The target was a DUF1488 family protein from Lichenibacterium.

Target sequence: MPLKPTRLPAEEERFEVRFIMREGEEEVDCFVDESAIEDLDGGEDDALVERFGRHRALFEAIASWLHDEGEIPRVELHHVVQFRER

Starting binder sequence: MTPEEAEAMRLAEEFQAGYRRFRRANGGNWTPLAREVKNTHRQFILVVNGEVFDPEAVARVARRGIRLAREWEASQ

Folding the sequences together gives this model.
Amino acid sequence: MPLKPTRLPAEEERFEVRFIMREGEEEVDCFVDESAIEDLDGGEDDALVERFGRHRALFEAIASWLHDEGEIPRVELHHVVQFRER
Amino acid sequence: MTPEEAEAMRLAEEFQAGYRRFRRANGGNWTPLAREVKNTHRQFILVVNGEVFDPEAVARVARRGIRLAREWEASQ
Repeated sequence: MPLKPTRLPAEEERFEVRFIMREGEEEVDCFVDESAIEDLDGGEDDALVERFGRHRALFEAIASWLHDEGEIPRVELHHVVQFRER
Repeated sequence: MTPEEAEAMRLAEEFQAGYRRFRRANGGNWTPLAREVKNTHRQFILVVNGEVFDPEAVARVARRGIRLAREWEASQ
């Protein structure tokens, strides 16, 4: 079942961002690592969560794609590359 | 912050820096060593972001990650 966006704020963790998506009525933890964010947004003066927020829709799409493939929705740099090449 | 916590975070930052170099340099050649670096980094992120910060566990995984990343660099 595809993941759906939520309006819940993302949270900065160490070297990654945690955000919530929804599978039906269940909340699903999703993650995107610093290297994936850095590849898209080099605004190093901003907090990692703010940089994530500028590209949130893309990371949500990748997380949903990983989940559909049966993988944990933890977005890493190579997933961004693979997603672009689809 | 205890000395143990400070050392664990120093090692964590060192591994993260080594991992950034690895990710930027690895052009998709996923040798067993490269896979080990990536898998160790996944474990590292889970440990460093655990509900309770465990400096011994963080230091252990970070040291392993640093060693593996250096081995990978040396093999290039």

All structures and binding effects described here were predicted by computation, and none was measured in a laboratory.

Trial 1 made the edit I45L, which scored below the starting design, the initial baseline. Ile45, in the binder's second helix, had rested against the target's Phe15 and Glu16. With leucine there, the binder could not be placed reliably. Leucine is just as large but branches farther from the backbone, so side-chain shape probably mattered here. The edit was dropped.

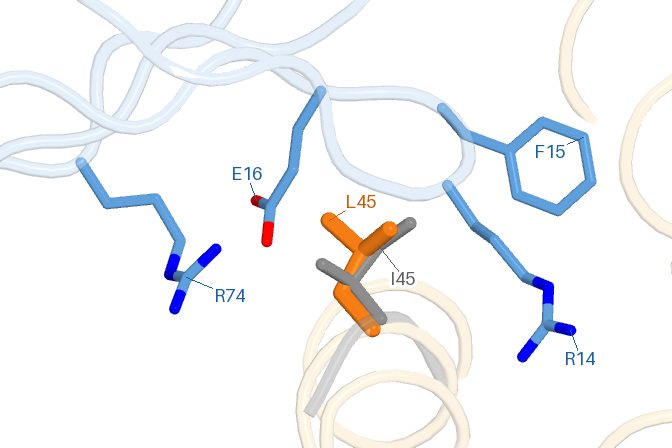
I45L laid onto the earlier pose near target Arg14, Phe15, Glu16 and Arg74, with the old side chain gray, the new one orange and target residues blue. Only one of the repeated predictions is pictured each time, with dashes for its possible hydrogen bonds; the text counts only contacts that most of the models share.

Trial 2 introduced K38V and scored far above the baseline. Lys38, in the binder's second helix, had lain against target His78, whereas valine made no lasting contact. One turn along the helix, binder Arg42 gained packing against target Glu76 and a hydrogen bond to His78. Removing a long, positive neighbor may have let the arginine settle there. This design became the baseline.

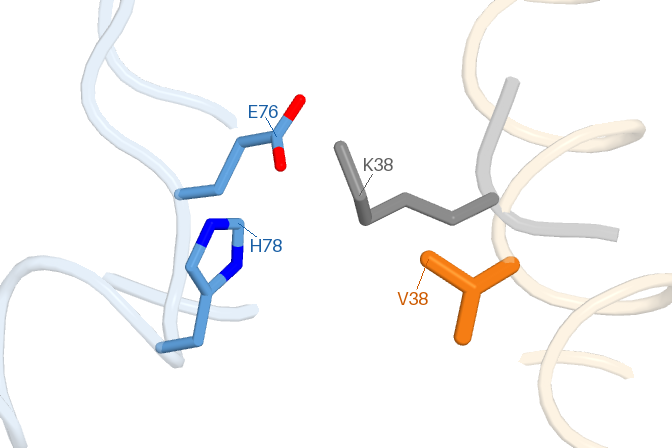
K38V with target Glu76 and His78.

Trial 3 combined Q16L, L46E and V48I, and was predicted to be severely damaging. Gln16, in the binder's first helix, had touched target Phe15 and hydrogen-bonded to Glu34. In the second helix, Leu46 had grazed target Arg74, and Val48 had held target Arg14 through packing and a backbone hydrogen bond. No dependable pose emerged. Leucine cannot replace glutamine's side-chain hydrogen bond, but any of the edits could have been responsible, and none was kept.

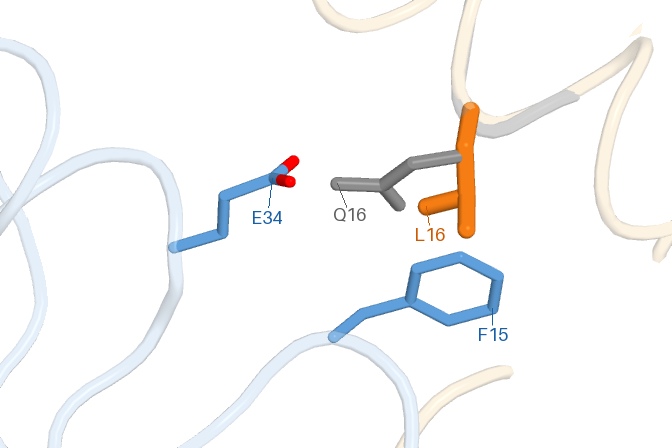
Q16L laid onto the earlier pose, with target Phe15 and Glu34.

In trial 4, H41M and L46K made the design far less likely to bind, by the model. Both sat in the binder's second helix, where His41 had no stable target contact and Leu46 only brushed target Arg74. The variant's placement was uncertain. A lysine near that arginine might have been repelled, though its effect could not be separated from the methionine's. The baseline stood.

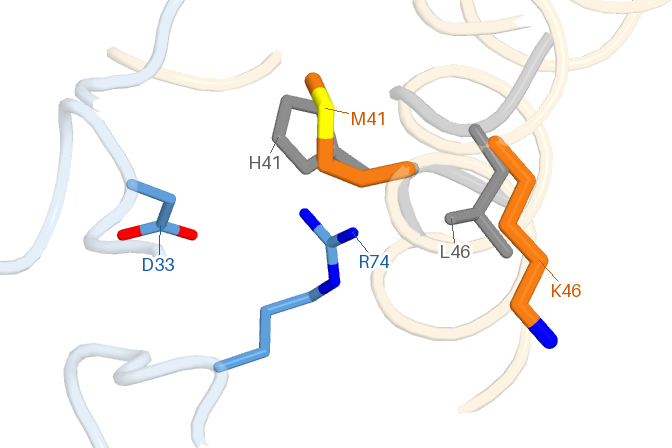
L46K and H41M laid onto the earlier pose, with target Asp33 and Arg74.

The edit in trial 5, I66R, was predicted to be tolerated, scoring about level with the baseline. Position 66 lay in the binder's third helix, and neither side chain engaged the target, which probably explained why trading a hydrophobic residue for a charged one mattered so little. It was not carried forward.

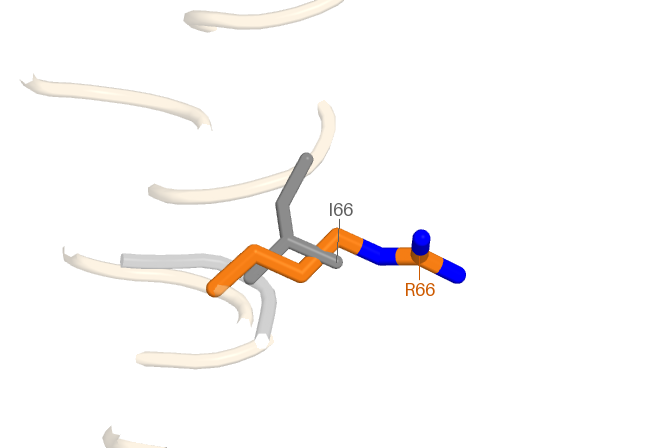
I66R, with no target residue close enough to be drawn.

Trial 6 tested R23K, which scored below the baseline. Arg23, in the binder's first helix, had contacted target Ser35 and Leu77, with a hydrogen bond to Ser35 and a salt bridge to Glu38. Lysine kept all but the salt bridge, and binder Arg42 also lost its hydrogen bond to target His78. The shorter lysine may have been unable to reach Ser35 and Glu38 together in this pose. Arginine stayed.

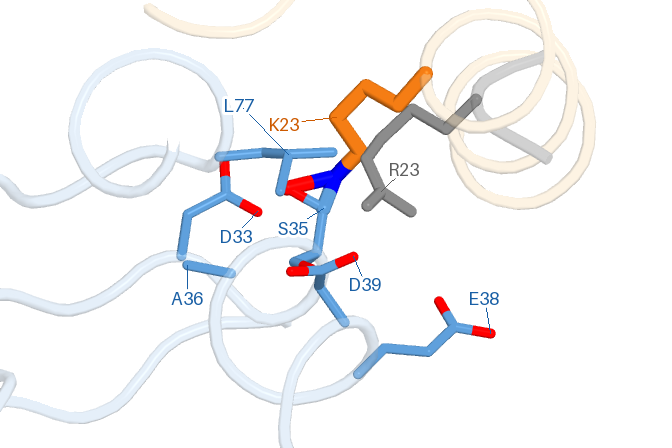
R23K among target residues including Ser35, Glu38 and Leu77.

Trial 7 paired R23D with Q43N and was predicted to be strongly advantageous. Binder Asp23 nestled against target Leu77 and His78, hydrogen-bonding to their backbone and to the histidine side chain. A short carboxylate is well suited to accepting bonds from backbone amides, which may have outweighed the like charge of nearby target Glu76. Position 43, in the binder's second helix, had no persistent contact before or after.

The pose also shifted. Binder Met9 and Ala12 gained contact with target Phe15, and binder Gln16 switched its hydrogen bond from target Glu34 to Asp33. The salt bridges from binder Arg20 to target Glu34 and from binder Arg24 to target Glu38 were lost. The contacts pointed toward Asp23, but the trial did not isolate it. Both edits entered the baseline.

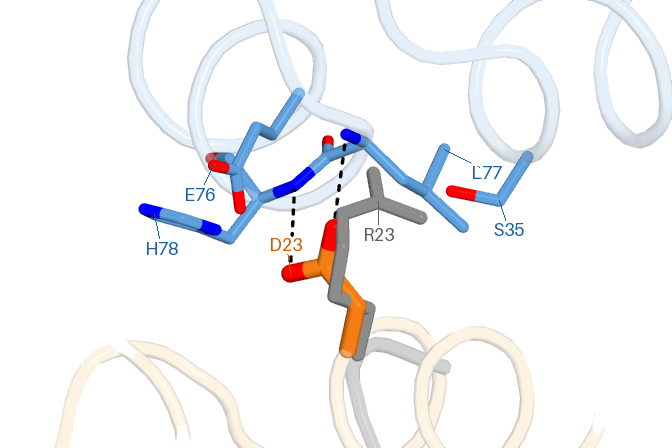
R23D with target Ser35, Glu76, Leu77 and His78, the old binder laid onto the new pose.

With Y19N and V48Q, trial 8 scored far below the baseline. Tyr19, in the binder's first helix, had leaned on target Glu76 and hydrogen-bonded to it, while binder Val48 had fitted against target Arg14 and Phe15. The variant had no trustworthy pose. Asparagine may have been too short to stand in for tyrosine, or glutamine too long and polar for valine's niche. Both edits were discarded.

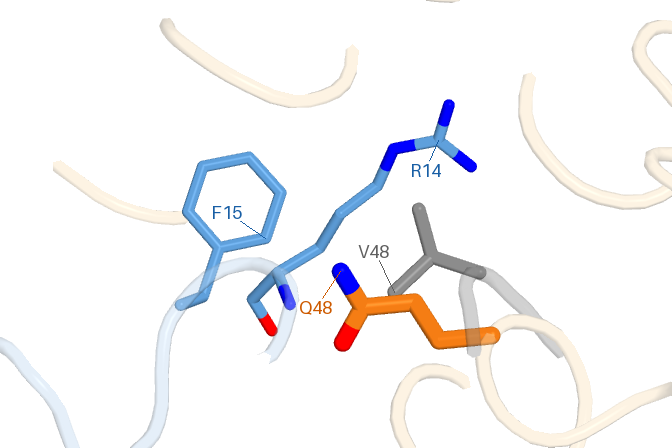
V48Q laid onto the earlier pose, with target Arg14 and Phe15.

Trial 9 made the single edit V52P, predicted to be highly damaging. Neither residue at this binder loop position held a contact with the target. Nearby, however, binder Ile45 came away from target Arg74, and binder Asn49 lost its hydrogen bond to target Glu16. Proline restricts the backbone and lacks an amide hydrogen, so it may have distorted the end of the second helix. Valine was retained.

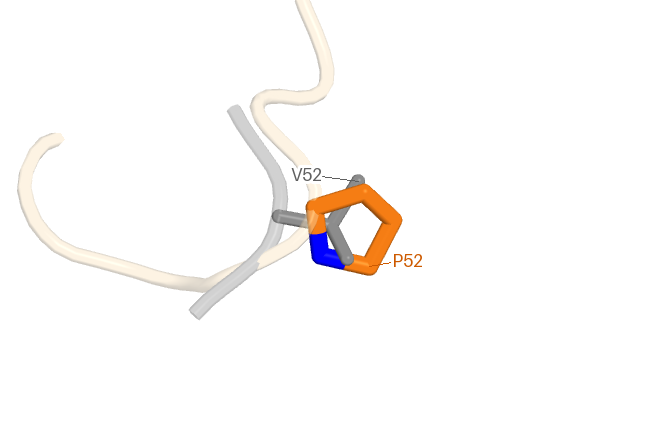
V52P, with no target residue near enough to be shown.

Trial 10 brought together N26V, V37I and R64E, and the design was more likely to bind, by the model. Val26, in the binder's first helix, made a glancing contact with target His78 that asparagine had not. Binder positions 37 and 64, in the second and third helices, stayed out of steady contact. So small a change at the interface did not clearly explain the gain. All three edits were carried into the baseline.

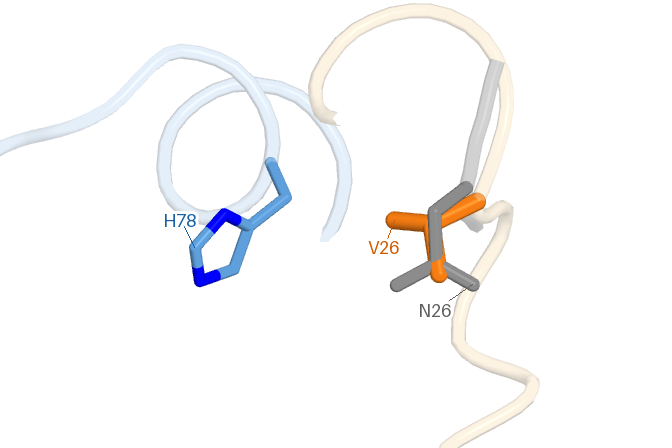
N26V beside target His78.

Trial 11, carrying D23F and F53E, scored far below the baseline. Phenylalanine could not supply the hydrogen bonds that binder Asp23 had made to target Leu77 and His78. Glutamate removed the ring of Phe53, a binder loop residue that had lain against target Arg14, and aromatic rings generally pair well with arginine. With no reliable pose, either loss remained a possible cause. Neither edit was adopted.

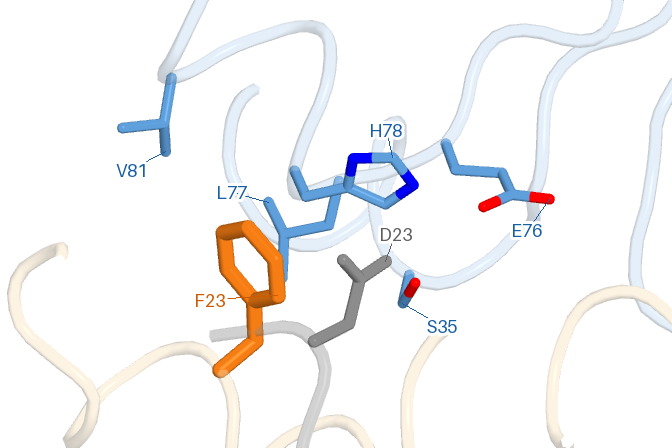
D23F with target Ser35, Glu76, Leu77, His78 and Val81.

Trial 12 tried D23Y, which was predicted to be tolerated, with little change from the baseline. Tyrosine gave up aspartate's hold on target Leu77 and His78, instead hydrogen-bonding to Glu34 and Glu38 and lying against Ser35 and Glu38. As the pose shifted, binder Gln16 returned from target Asp33 to Glu34, and binder Arg20 and Arg24 regained their original salt bridges. Binder Ala12 left target Phe15, and binder Tyr19 lost its hydrogen bond to target Glu76. Gains and losses apparently balanced, and the baseline kept Asp23.

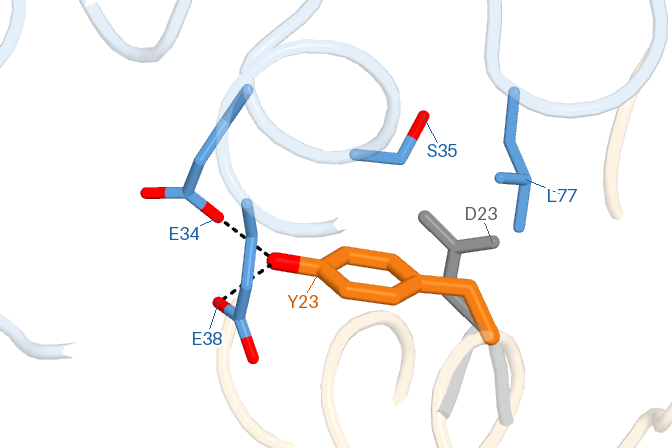
D23Y with target Glu34, Ser35, Glu38 and Leu77, the old binder laid onto the new pose.

In trial 13, F44T left the design much less likely to bind, by the model. Phe44, in the binder's second helix, had packed against target Phe15. The small, polar threonine did not maintain that contact, and binder Phe53 also lost touch with target Arg14. This suggested that the meeting of the aromatic rings helped seat the neighboring loop as well. The edit was rejected.

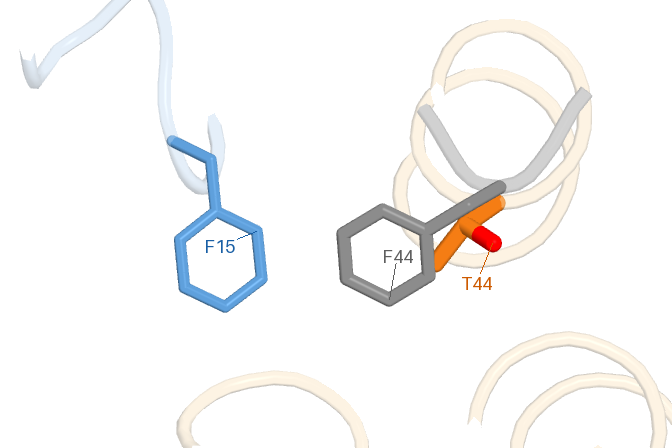
F44T beside target Phe15.

Trial 14 joined R20V to N49D and was predicted to be very damaging. Arg20, in the binder's first helix, had contacted target Ser35 and formed a salt bridge with Glu38. Asn49, in the second, had hydrogen-bonded to the backbone of target Arg14 and to Glu16. The variant could not be positioned with confidence. Valine cannot form a salt bridge, and aspartate would probably repel Glu16, so either could have hurt. The baseline was unchanged.

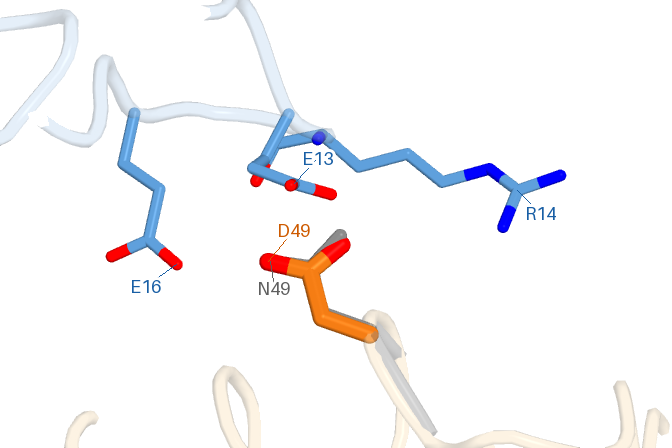
N49D laid onto the earlier pose, with target Glu13, Arg14 and Glu16.

The edits of trial 15 were E13D, F44Y and F53Y, and together they scored far below the baseline. Binder Glu13, in the first helix, and Phe44 had both touched target Phe15, while binder Phe53 had met target Arg14. No convincing pose was found. Each edit was chemically modest, which hinted that this patch had little tolerance for a shortened side chain or an added hydroxyl, although no single edit could be blamed. All were dropped.

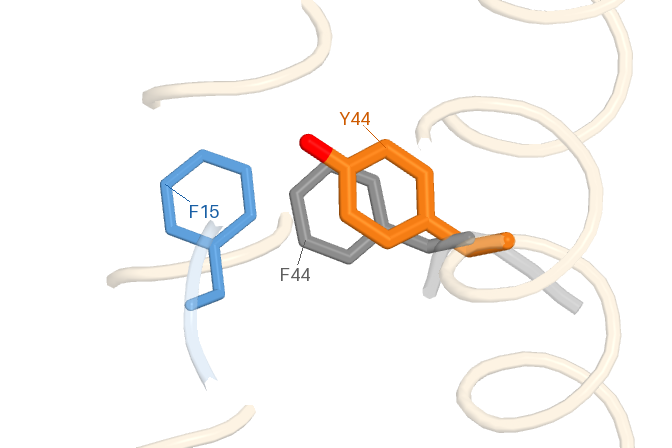
F44Y beside target Phe15.

Trial 16 applied D23R, V26L and N43Q, and scored below the baseline. Binder Arg23 touched only target Leu77, without aspartate's hydrogen bonds, and binder Leu26 and Gln43 made no lasting contact. Binder Gln16, Arg20 and Arg24 resumed their original pairings with target Glu34 and Glu38, while binder Ala12 lost target Phe15 and binder Tyr19 lost its bond to target Glu76. The result agreed with trial 7, whose edits it reversed, though V26L may have contributed. The variant was set aside.

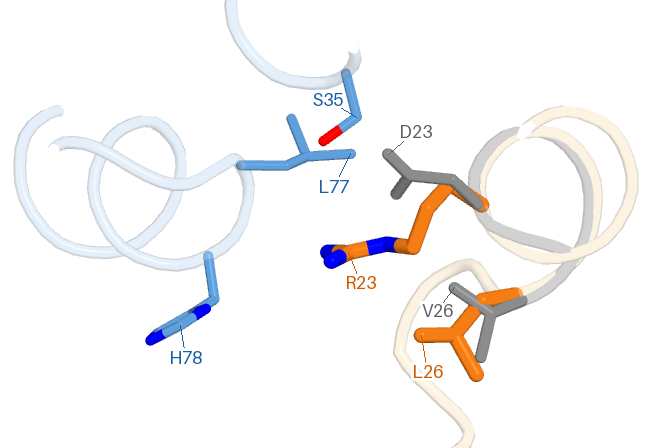
D23R and V26L with target Ser35, Leu77 and His78, the old binder laid onto the new pose.

Trial 17 introduced A12G and scored about the same as the baseline. Ala12, in the binder's first helix, had rested on target Phe15, which glycine only skimmed. The methyl group therefore seemed a minor part of the packing around that ring. The baseline kept alanine.

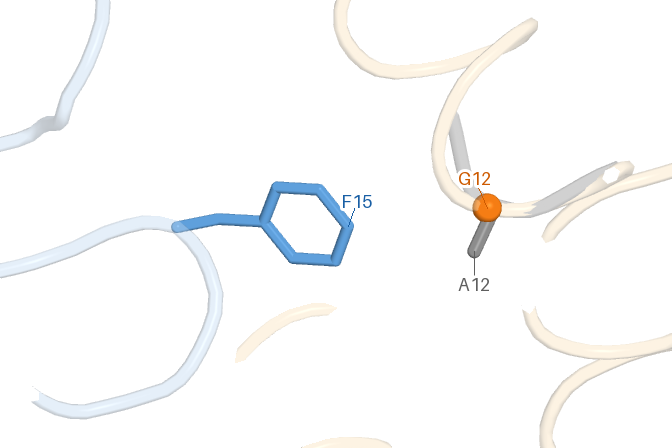
A12G beside target Phe15.

Trial 18 tested F44D, which was predicted to be severely damaging. It replaced the binder's aromatic partner for target Phe15 with a short, charged side chain, and no reliable pose resulted. As with threonine, the loss of a broad nonpolar surface was the likely cause, perhaps compounded by the cost of burying a charge. Phenylalanine stayed.

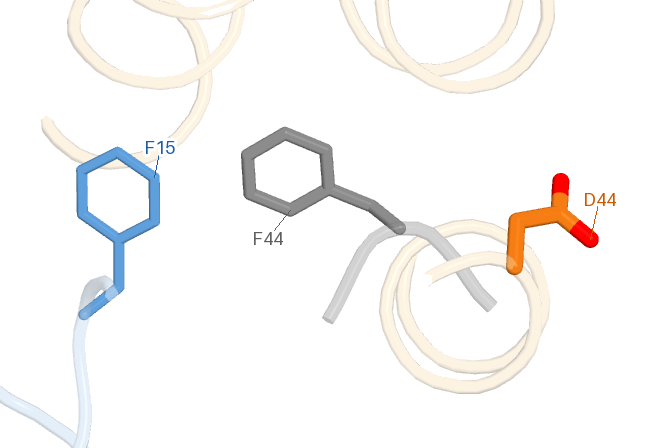
F44D laid onto the earlier pose, with target Phe15.

The best design overall came from trial 10 and carried R23D, N26V, V37I, K38V, Q43N and R64E. It scored far above the starting design, and its interface was predicted with confidence.

Final binder sequence: MTPEEAEAMRLAEEFQAGYRRFDRAVGGNWTPLAREIVNTHRNFILVVNGEVFDPEAVARVAREGIRLAREWEASQ

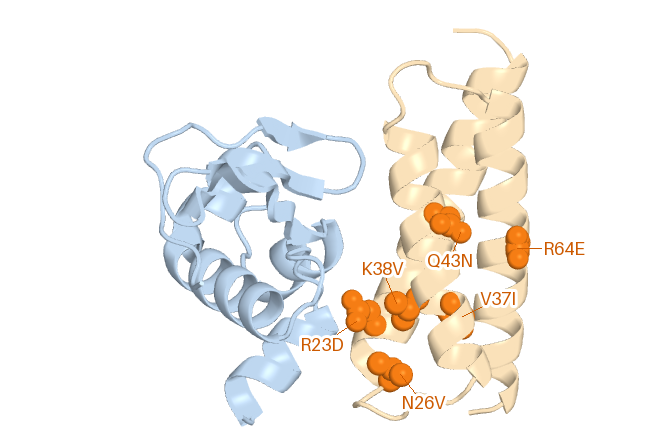
The whole final complex, with the target pale blue, the binder pale orange and the side chains that differ from the start as orange spheres.

The predictions favored a binder that fitted closely around target Arg14 and Phe15. Single edits supported phenylalanine at binder position 44 over small polar or charged residues, and isoleucine over leucine at 45, which in the final design lay against target Arg74. Binder Met9, Glu13, Gln16, Val48 and Phe53 added packing around Arg14 and Phe15, and the neutral amide of binder Asn49 linked the Arg14 backbone and target Glu16. These residues were edited only in combination or not at all, so their individual requirements were less certain.

Along the rest of the site, the predictions favored polar partners for the target's acids: binder Gln16 for Asp33, Tyr19 for Glu76, Arg20 for Glu38 and Arg24 for Asp39. At binder position 23, aspartate bonded to the backbone of target Leu77 and His78, and tyrosine did about as well through other hydrogen bonds, whereas lysine did worse than arginine. Near target His78, which binder Trp30 also contacted, valine was strongly preferred to lysine at binder position 38. The changes to avoid were loss of the ring at binder position 44, proline at loop position 52 and, on the weaker evidence of combined edits, a charge at 46 or reshaping several of the side chains around target Arg14 and Phe15 at once.